# Reshaping a minibinder against a nucleotidyl transferase domain

The binder covers a stretch of helix, the neighbouring strands and a proline-bearing segment on a polymerase nucleotidyl transferase domain-containing protein from an Aerophobetes bacterium. This surface mixes greasy side chains with charged ones, and the 74-residue minibinder lays two helices across it. Every structure and outcome here is computed, and none is measured in a laboratory.

Target sequence: MKKKNAISKYLTPNELKALDTLVAKINKMWRGAKFKLFGSKVTGRFDEESDIDVLVLLPCKVTREIENRIVDMVFYINLQFGANISALIFSDEEWNNSPVSVLPIHYFIEKEGISL

Starting binder: MRRRRNLTRRQRRRREAILRKYFIFAFRYFRKLQKLLIYGVTYDPDIVEQVREALREKLERSYERVKRAEKRLQ

Computed backbone of the complex, before any changes:
Amino acid sequence: MKKKNAISKYLTPNELKALDTLVAKINKMWRGAKFKLFGSKVTGRFDEESDIDVLVLLPCKVTREIENRIVDMVFYINLQFGANISALIFSDEEWNNSPVSVLPIHYFIEKEGISL
Amino acid sequence: MRRRRNLTRRQRRRREAILRKYFIFAFRYFRKLQKLLIYGVTYDPDIVEQVREALREKLERSYERVKRAEKRLQ
């Protein structure tokens, strides 16, 4: 993961630890995964209930089993750290080559997202 | 048997609290996916349908997750 000081000034040390843990767990299982931080923790428009929005791009097809496993990882990391991570999960191929690529959220993540 | 019968009352309440948190988490995730369709939709109906189809499996999976979490609470 990139230097913590360059990621976002809006993340607490605890939130950074939670993200670090998630990234490490996913990279251990799916080598080559990519991660982008987006949403309020990038723009600065957040409150105490704001999610930490993370795009997860897998190098393989996102099957039901893979998606369920990552969603469960996010839940248990949130429970462990008291964090509010919300993951949006796609394959790299889907993100760049499916109709999803025309959504405003795709434009905003590609424009403003911070690579992790 | 769905639950261990030798759990204490305190352990059962703790397990139920975690299940409620999971339900809320799953529901918020489902709502976020729905919002991609609502706030991402253009006025072009052909593009709307293509995007809806591209997200169909994710929406179905997230809804199923909510329903399973709800069932485990009841």
């Amino acid at each position: 993961m990139k230097k913590k000081n360059a990621i976002s000034k809006y993340l607490t040390p605890n939130e950074l630890k939670a993200l670090d843990t998630l990234v490490a767990k996913i990279n251990k299982m799916w080598r080559g995964a990519k991660f982008k931080l987006f949403g309020s923790k990038v723009t600065g428009r957040f409150d105490e209930e704001s999610d930490i929005d993370v795009l997860v791009l897998l190098p393989c097809k996102v099957t039901r089993e893979i998606e369920n496993r990552i969603v469960d990882m996010v839940f248990y990391i949130n429970l462990q750290f008291g964090a509010n991570i919300s993951a949006l999960i796609f394959s790299d191929e889907e993100w760049n080559n499916s109709p999803v690529s025309v959504l405003p959220i795709h434009y905003f993540i590609e424009k403003e997202g911070i690579s992790l | 048997m769905r639950r261990r019968r030798n759990l204490t009352r305190r352990q059962r309440r703790r397990r139920e609290a975690i299940l409620r948190k999971y339900f809320i988490f799953a529901f918020r995730y489902f709502r976020k996916l729905q919002k991609l369709l609502i706030y991402g939709v253009t006025y072009d109906p052909d593009i709307v349908e293509q995007v809806r189809e591209a997200l169909r499996e994710k929406l179905e999976r997230s809804y199923e997750r909510v329903k399973r979490a709800e069932k485990r609470l009841q």

Substitutions are always in the binder. Each mutant is built from and compared with the current lead, initially the starting design.

## R61->E

Q: What is the predicted impact of R61->E on binding strength?

A: It falls sharply. In helix 2, R61 forms a salt bridge with target E67 and a hydrogen bond to the target's V62 backbone, despite lying near the like-charged R64. The mutant has no reliable placement. An acid beside E67 may be unwelcome.

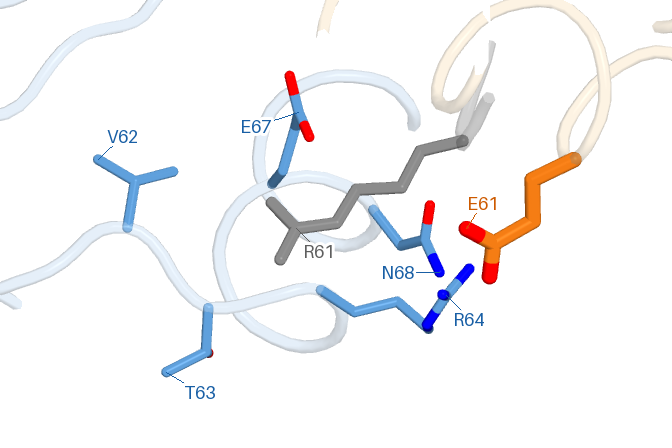
R61->E overlaid on the earlier pose near target V62, R64 and E67, with the old side chain gray, the new one orange and target residues blue. Throughout, dashed lines are the polar contacts of just the one model drawn; the text counts only contacts that most of the models share.

## L33->K

Q: What's the modelled outcome of L33->K?

A: A large reduction. L33, in helix 1, only grazes target L88, yet the lysine mutant cannot be docked with confidence. So light a contact explains little, though charge may suit this greasy neighbourhood poorly.

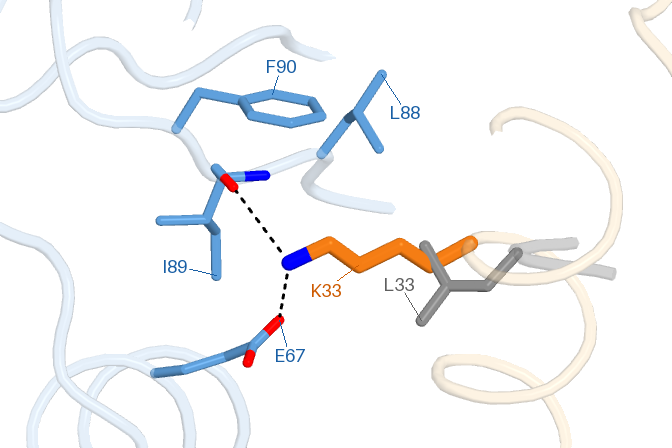
L33->K near target L88, I89 and F90.

## Y22->Q/Y29->N/R61->G

Q: Is Y22->Q/Y29->N/R61->G a help, a hindrance or neither?

A: A predicted help, and this becomes the current lead. In helix 1, Q22 keeps the tyrosine's contact with target F75 but loses its hydrogen bond to D72, while N29 merely brushes target V71, where Y29 rested. G61 gives up the arginine's polar contacts and its repulsion with target R64.

Binder E57 and E60 now form salt bridges with target R64, and binder R65 with target E67. Removing R61 may let these charges pair up, but no substitution can be credited alone.

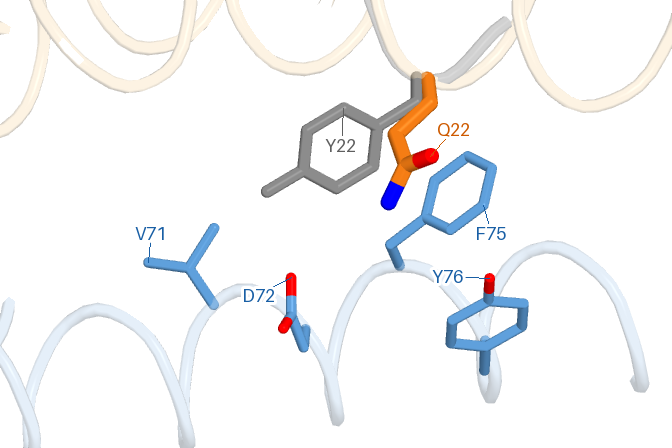
Y22->Q beside target V71, D72, F75 and Y76.

## G40->L

Q: How is predicted binding affected by G40->L?

A: Positively, so the current lead takes on L40. The helix 1 glycine scarcely reaches target L103 and P104, whereas leucine rests against L103. It probably fills a hydrophobic gap, and may also steady the helix.

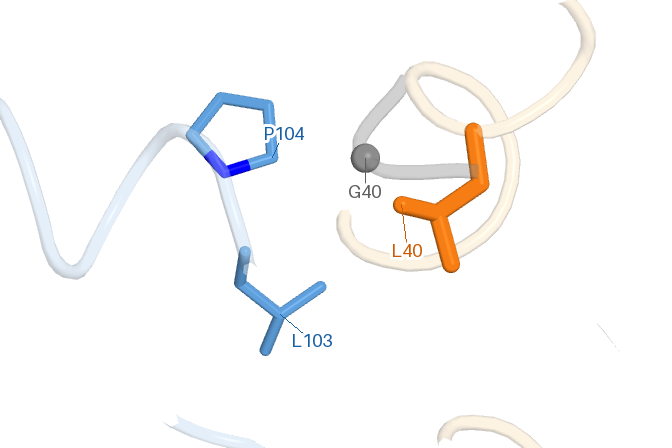
G40->L beside target L103 and P104.

## A54->L

Q: Is A54->L harmful or helpful?

A: Very harmful, according to the model. A54, in helix 2, sits against target P99. Leucine meets V100 instead, and binder L55 loses target F90. The extra bulk seems to disturb a close fit.

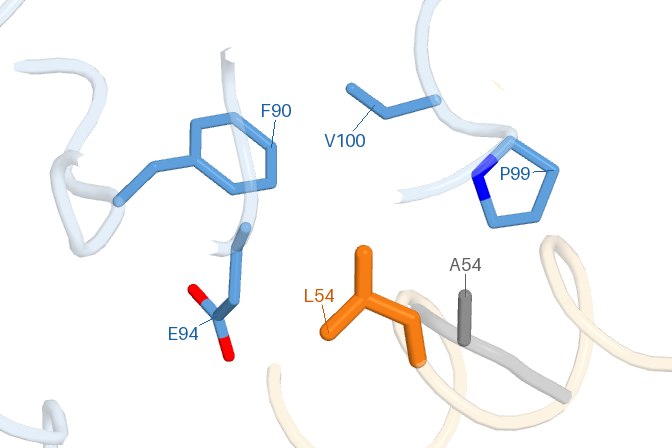
A54->L among target F90, E94, P99 and V100.

## K21->R/F25->L/A54->L

Q: What is the expected binding outcome of K21->R/F25->L/A54->L?

A: Probably much diminished binding. In helix 1 of the current lead, K21 leans on target F75 and F25 covers target V71, V74 and F75, while A54 meets P99. The mutant finds no trustworthy pose. A54->L is damaging alone, so the effect of the other substitutions is unclear.

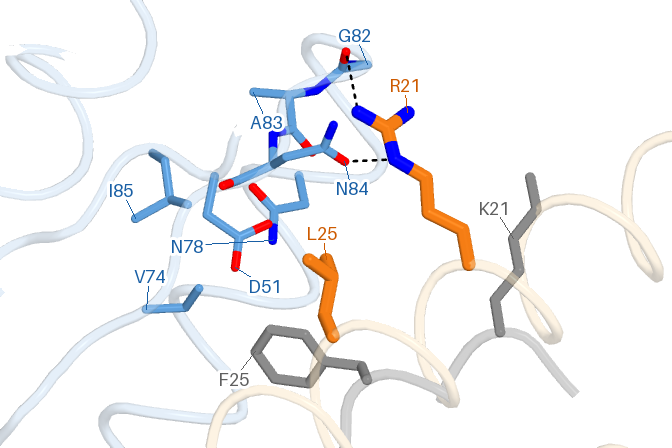
F25->L and K21->R with target D51, V74, N78 and I85.

## Q50->M/L55->M/E57->Q

Q: What is the predicted impact of Q50->M/L55->M/E57->Q?

A: Binding strength decreases greatly. Along helix 2, Q50 touches target P99, L55 touches F90 and V100, and E57 pairs with target R64. The mutant's position is uncertain. Glutamine cannot make that salt bridge, but the flexible methionines could also contribute.

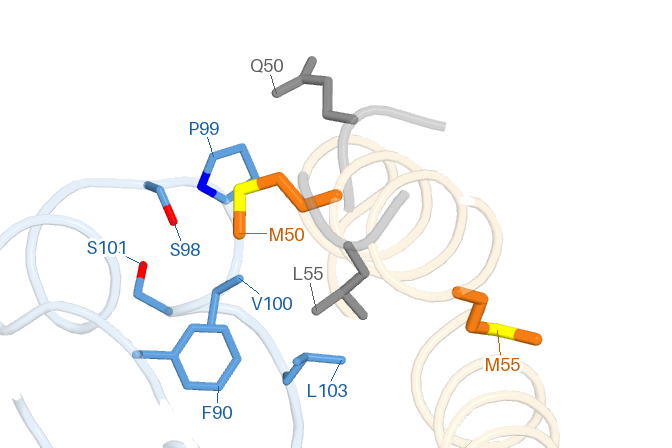
L55->M and Q50->M overlaid on the earlier pose near target F90, P99, V100 and L103.

## L37->F/Y43->E/E53->R

Q: What's the computed outcome of L37->F/Y43->E/E53->R?

A: A reduction. Binder positions 37 in helix 1 and 53 in helix 2 have no lasting target contact before or after. Y43, in helix 1, skims target V102 and P104, and glutamate loses even that. These small differences do not explain the result.

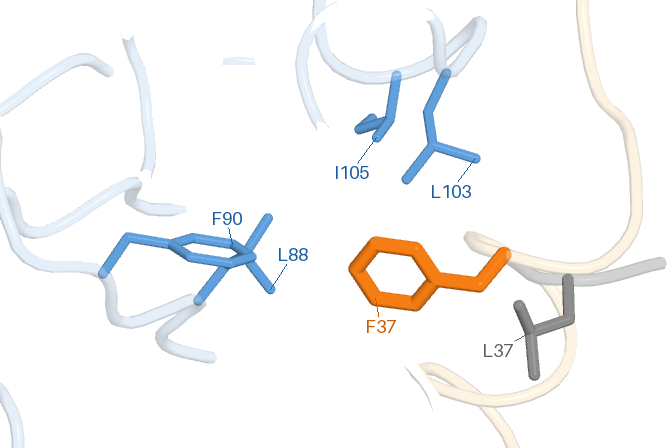
L37->F with target L88, F90, L103 and I105.

## L55->F

Q: What is the verdict on L55->F: help, hindrance or neither?

A: A predicted help, and F55 joins the current lead. Leucine contacts target F90 and V100, while phenylalanine contacts F90 and L103. The ring plausibly fills this hydrophobic patch more fully.

Elsewhere, binder Q22 gains a hydrogen bond to target Y76, Y39 reaches target F108, and L40 settles against target P104. In exchange, binder I18 and V51 lose target L79 and P99 respectively, and binder K32 loses its hydrogen bond to S86.

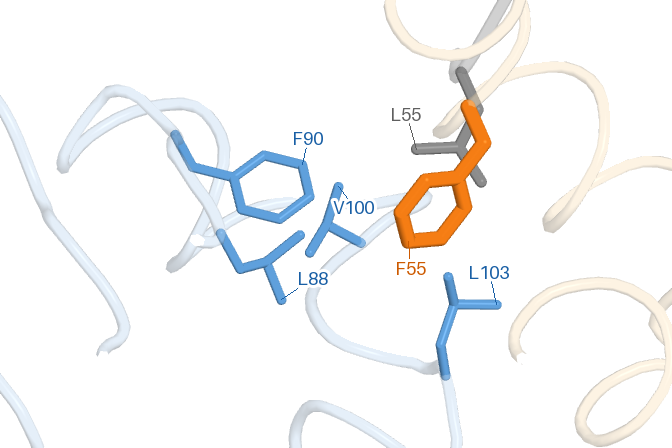
L55->F among target L88, F90, V100 and L103.

## Q22->V/V51->Y/K58->L

Q: How is modelled binding affected by Q22->V/V51->Y/K58->L?

A: Very negatively, with no dependable pose. Q22 contacts target F75 and Y76, and binder V51 in helix 2 lightly touches L103. K58, on the same helix, pairs with target E67, bonds to the I89 backbone and lies along L88 and F90. Valine and leucine cannot supply those polar links, although the blame cannot be divided.

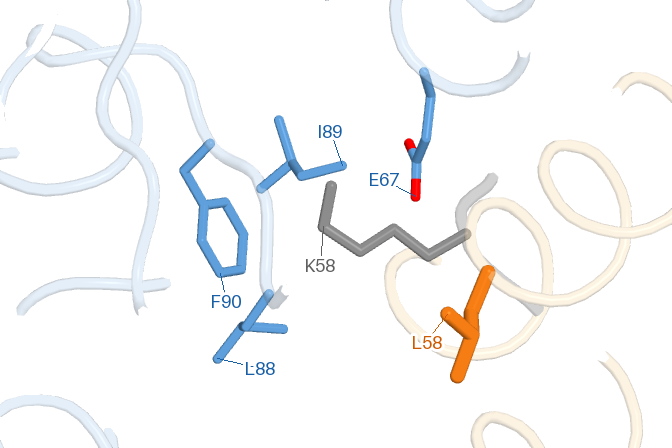
K58->L overlaid on the earlier pose near target E67, L88, I89 and F90.

## G61->A

Q: Is G61->A harmful or helpful?

A: Harmful, the prediction suggests. Glycine hardly meets target R64, while alanine presses against it. Binder V51 gains contact with target L103, but Q22 loses its bond to Y76. Even a methyl group may crowd R64, which would also fit the poor showing of glutamate here.

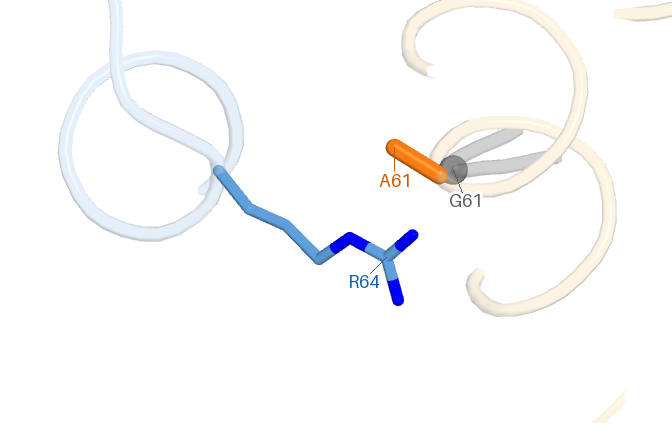
G61->A beside target R64.

## K58->H

Q: What is the expected binding outcome of K58->H?

A: Probably far weaker binding. The model cannot settle on a placement. Lysine stretches along target L88 and F90 and offers its charged tip to E67 and the I89 backbone. Histidine, shorter and mostly neutral, probably cannot do both, a shortcoming that leucine shares.

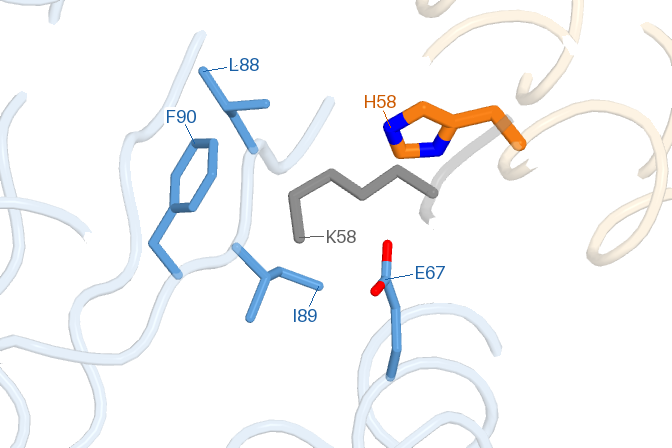
K58->H overlaid on the earlier pose near target E67, L88, I89 and F90.

## Y39->R

Q: What is the predicted impact of Y39->R?

A: Binding strength is essentially unaffected, and the current lead stays. Y39, in helix 1, rests on target F108, whereas arginine makes no persistent contact. This aromatic pairing appears dispensable.

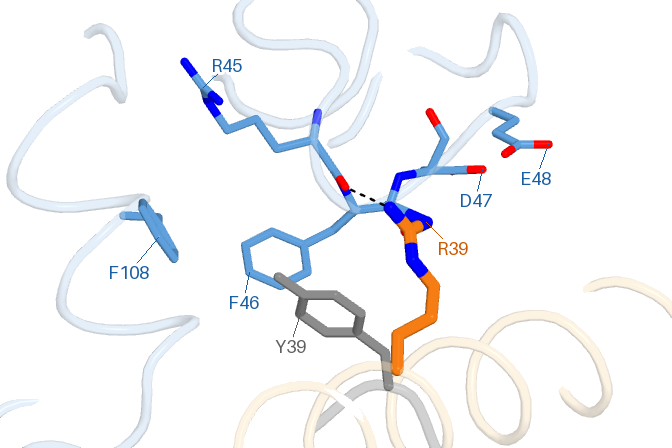
Y39->R with target F46, D47, E48 and F108.

## F25->I/L40->H/A54->T

Q: What's the modelled outcome of F25->I/L40->H/A54->T?

A: A large reduction. I25 loses the phenylalanine's hold on target V71, V74 and F75. H40 only brushes target L103 and P104, where leucine lies against P104 and I105. T54 keeps target V100 but loses P99, and binder Y39 and Y43 leave F108 and P104. Hydrophobic contact thins in several places, so no single cause stands out.

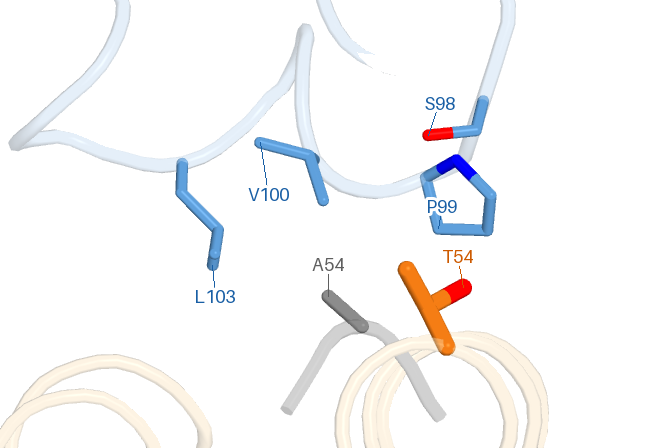
A54->T beside target P99, V100 and L103.

## A54->E

Q: Is A54->E a help, a hindrance or neither?

A: A major predicted hindrance. Alanine nestles against target P99 and V100, while glutamate ends up against the like-charged target E94. Binder Q22, Y39 and L40 lose target Y76, F108 and I105, despite gains elsewhere. Repulsion probably adds to a size problem, since every mutant with a larger residue here fares badly.

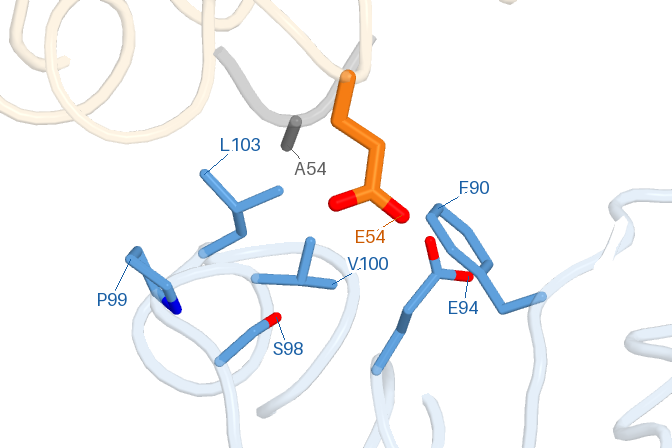
A54->E among target F90, E94, P99 and V100.

## R65->L

Q: How is predicted binding affected by R65->L?

A: Very negatively. In helix 2, leucine keeps the arginine's close contact with target N68 and V71, but loses the salt bridge to E67 and hydrogen bond to N68. Binder Q22, Y39 and L40 again lose Y76, F108 and I105. The polar tip seems to matter more than a greasy stand-in can make up for.

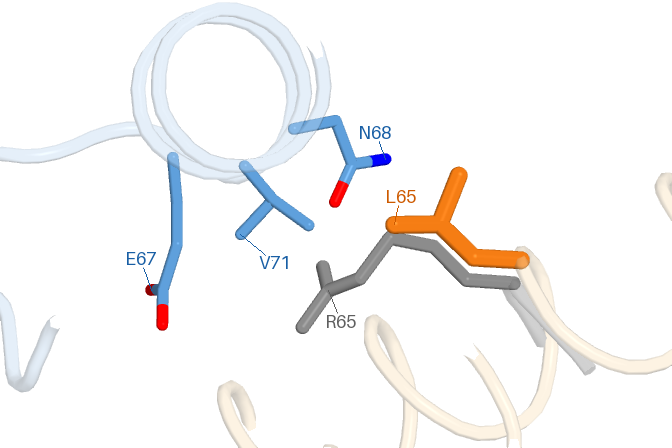
R65->L beside target E67, N68 and V71.

## What this target wants

The best design carries Y22->Q/Y29->N/G40->L/L55->F/R61->G. Its interface is modelled with confidence, and it is predicted to bind far better than the start.

Final binder: MRRRRNLTRRQRRRREAILRKQFIFAFRNFRKLQKLLIYLVTYDPDIVEQVREAFREKLEGSYERVKRAEKRLQ

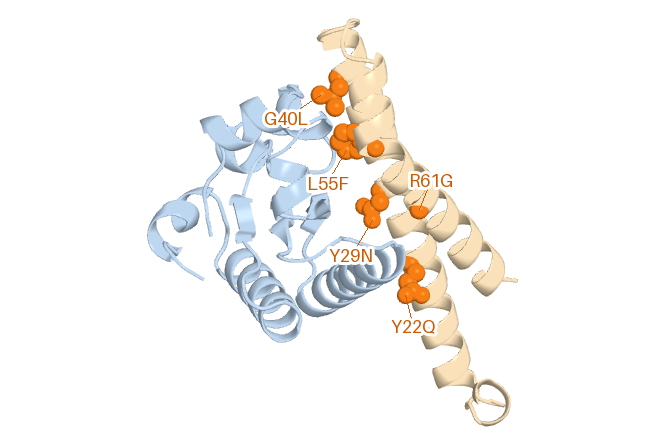
The whole final complex, with the target pale blue, the binder pale orange and side chains that differ from the start as orange spheres.

The predictions favor hydrophobic side chains over the target's greasy patches: binder F55 against F90 and L103, and L40 against P104 and I105. Binder F25 covers target V71, V74 and F75, though it is never changed alone.

They also favor long, positive side chains at binder 58 and 65, both reaching target E67. In the model, binder E57, E60 and E64 pair with target R64, while binder R28 and K32 meet the acidic patch around target D51.

Small residues fare best at binder 54 and 61, alanine and glycine respectively, while position 39 tolerates arginine. The predictions argue against bulk or negative charge at 54 and 61, lysine at 33, and stripping the charge from 58 or 65.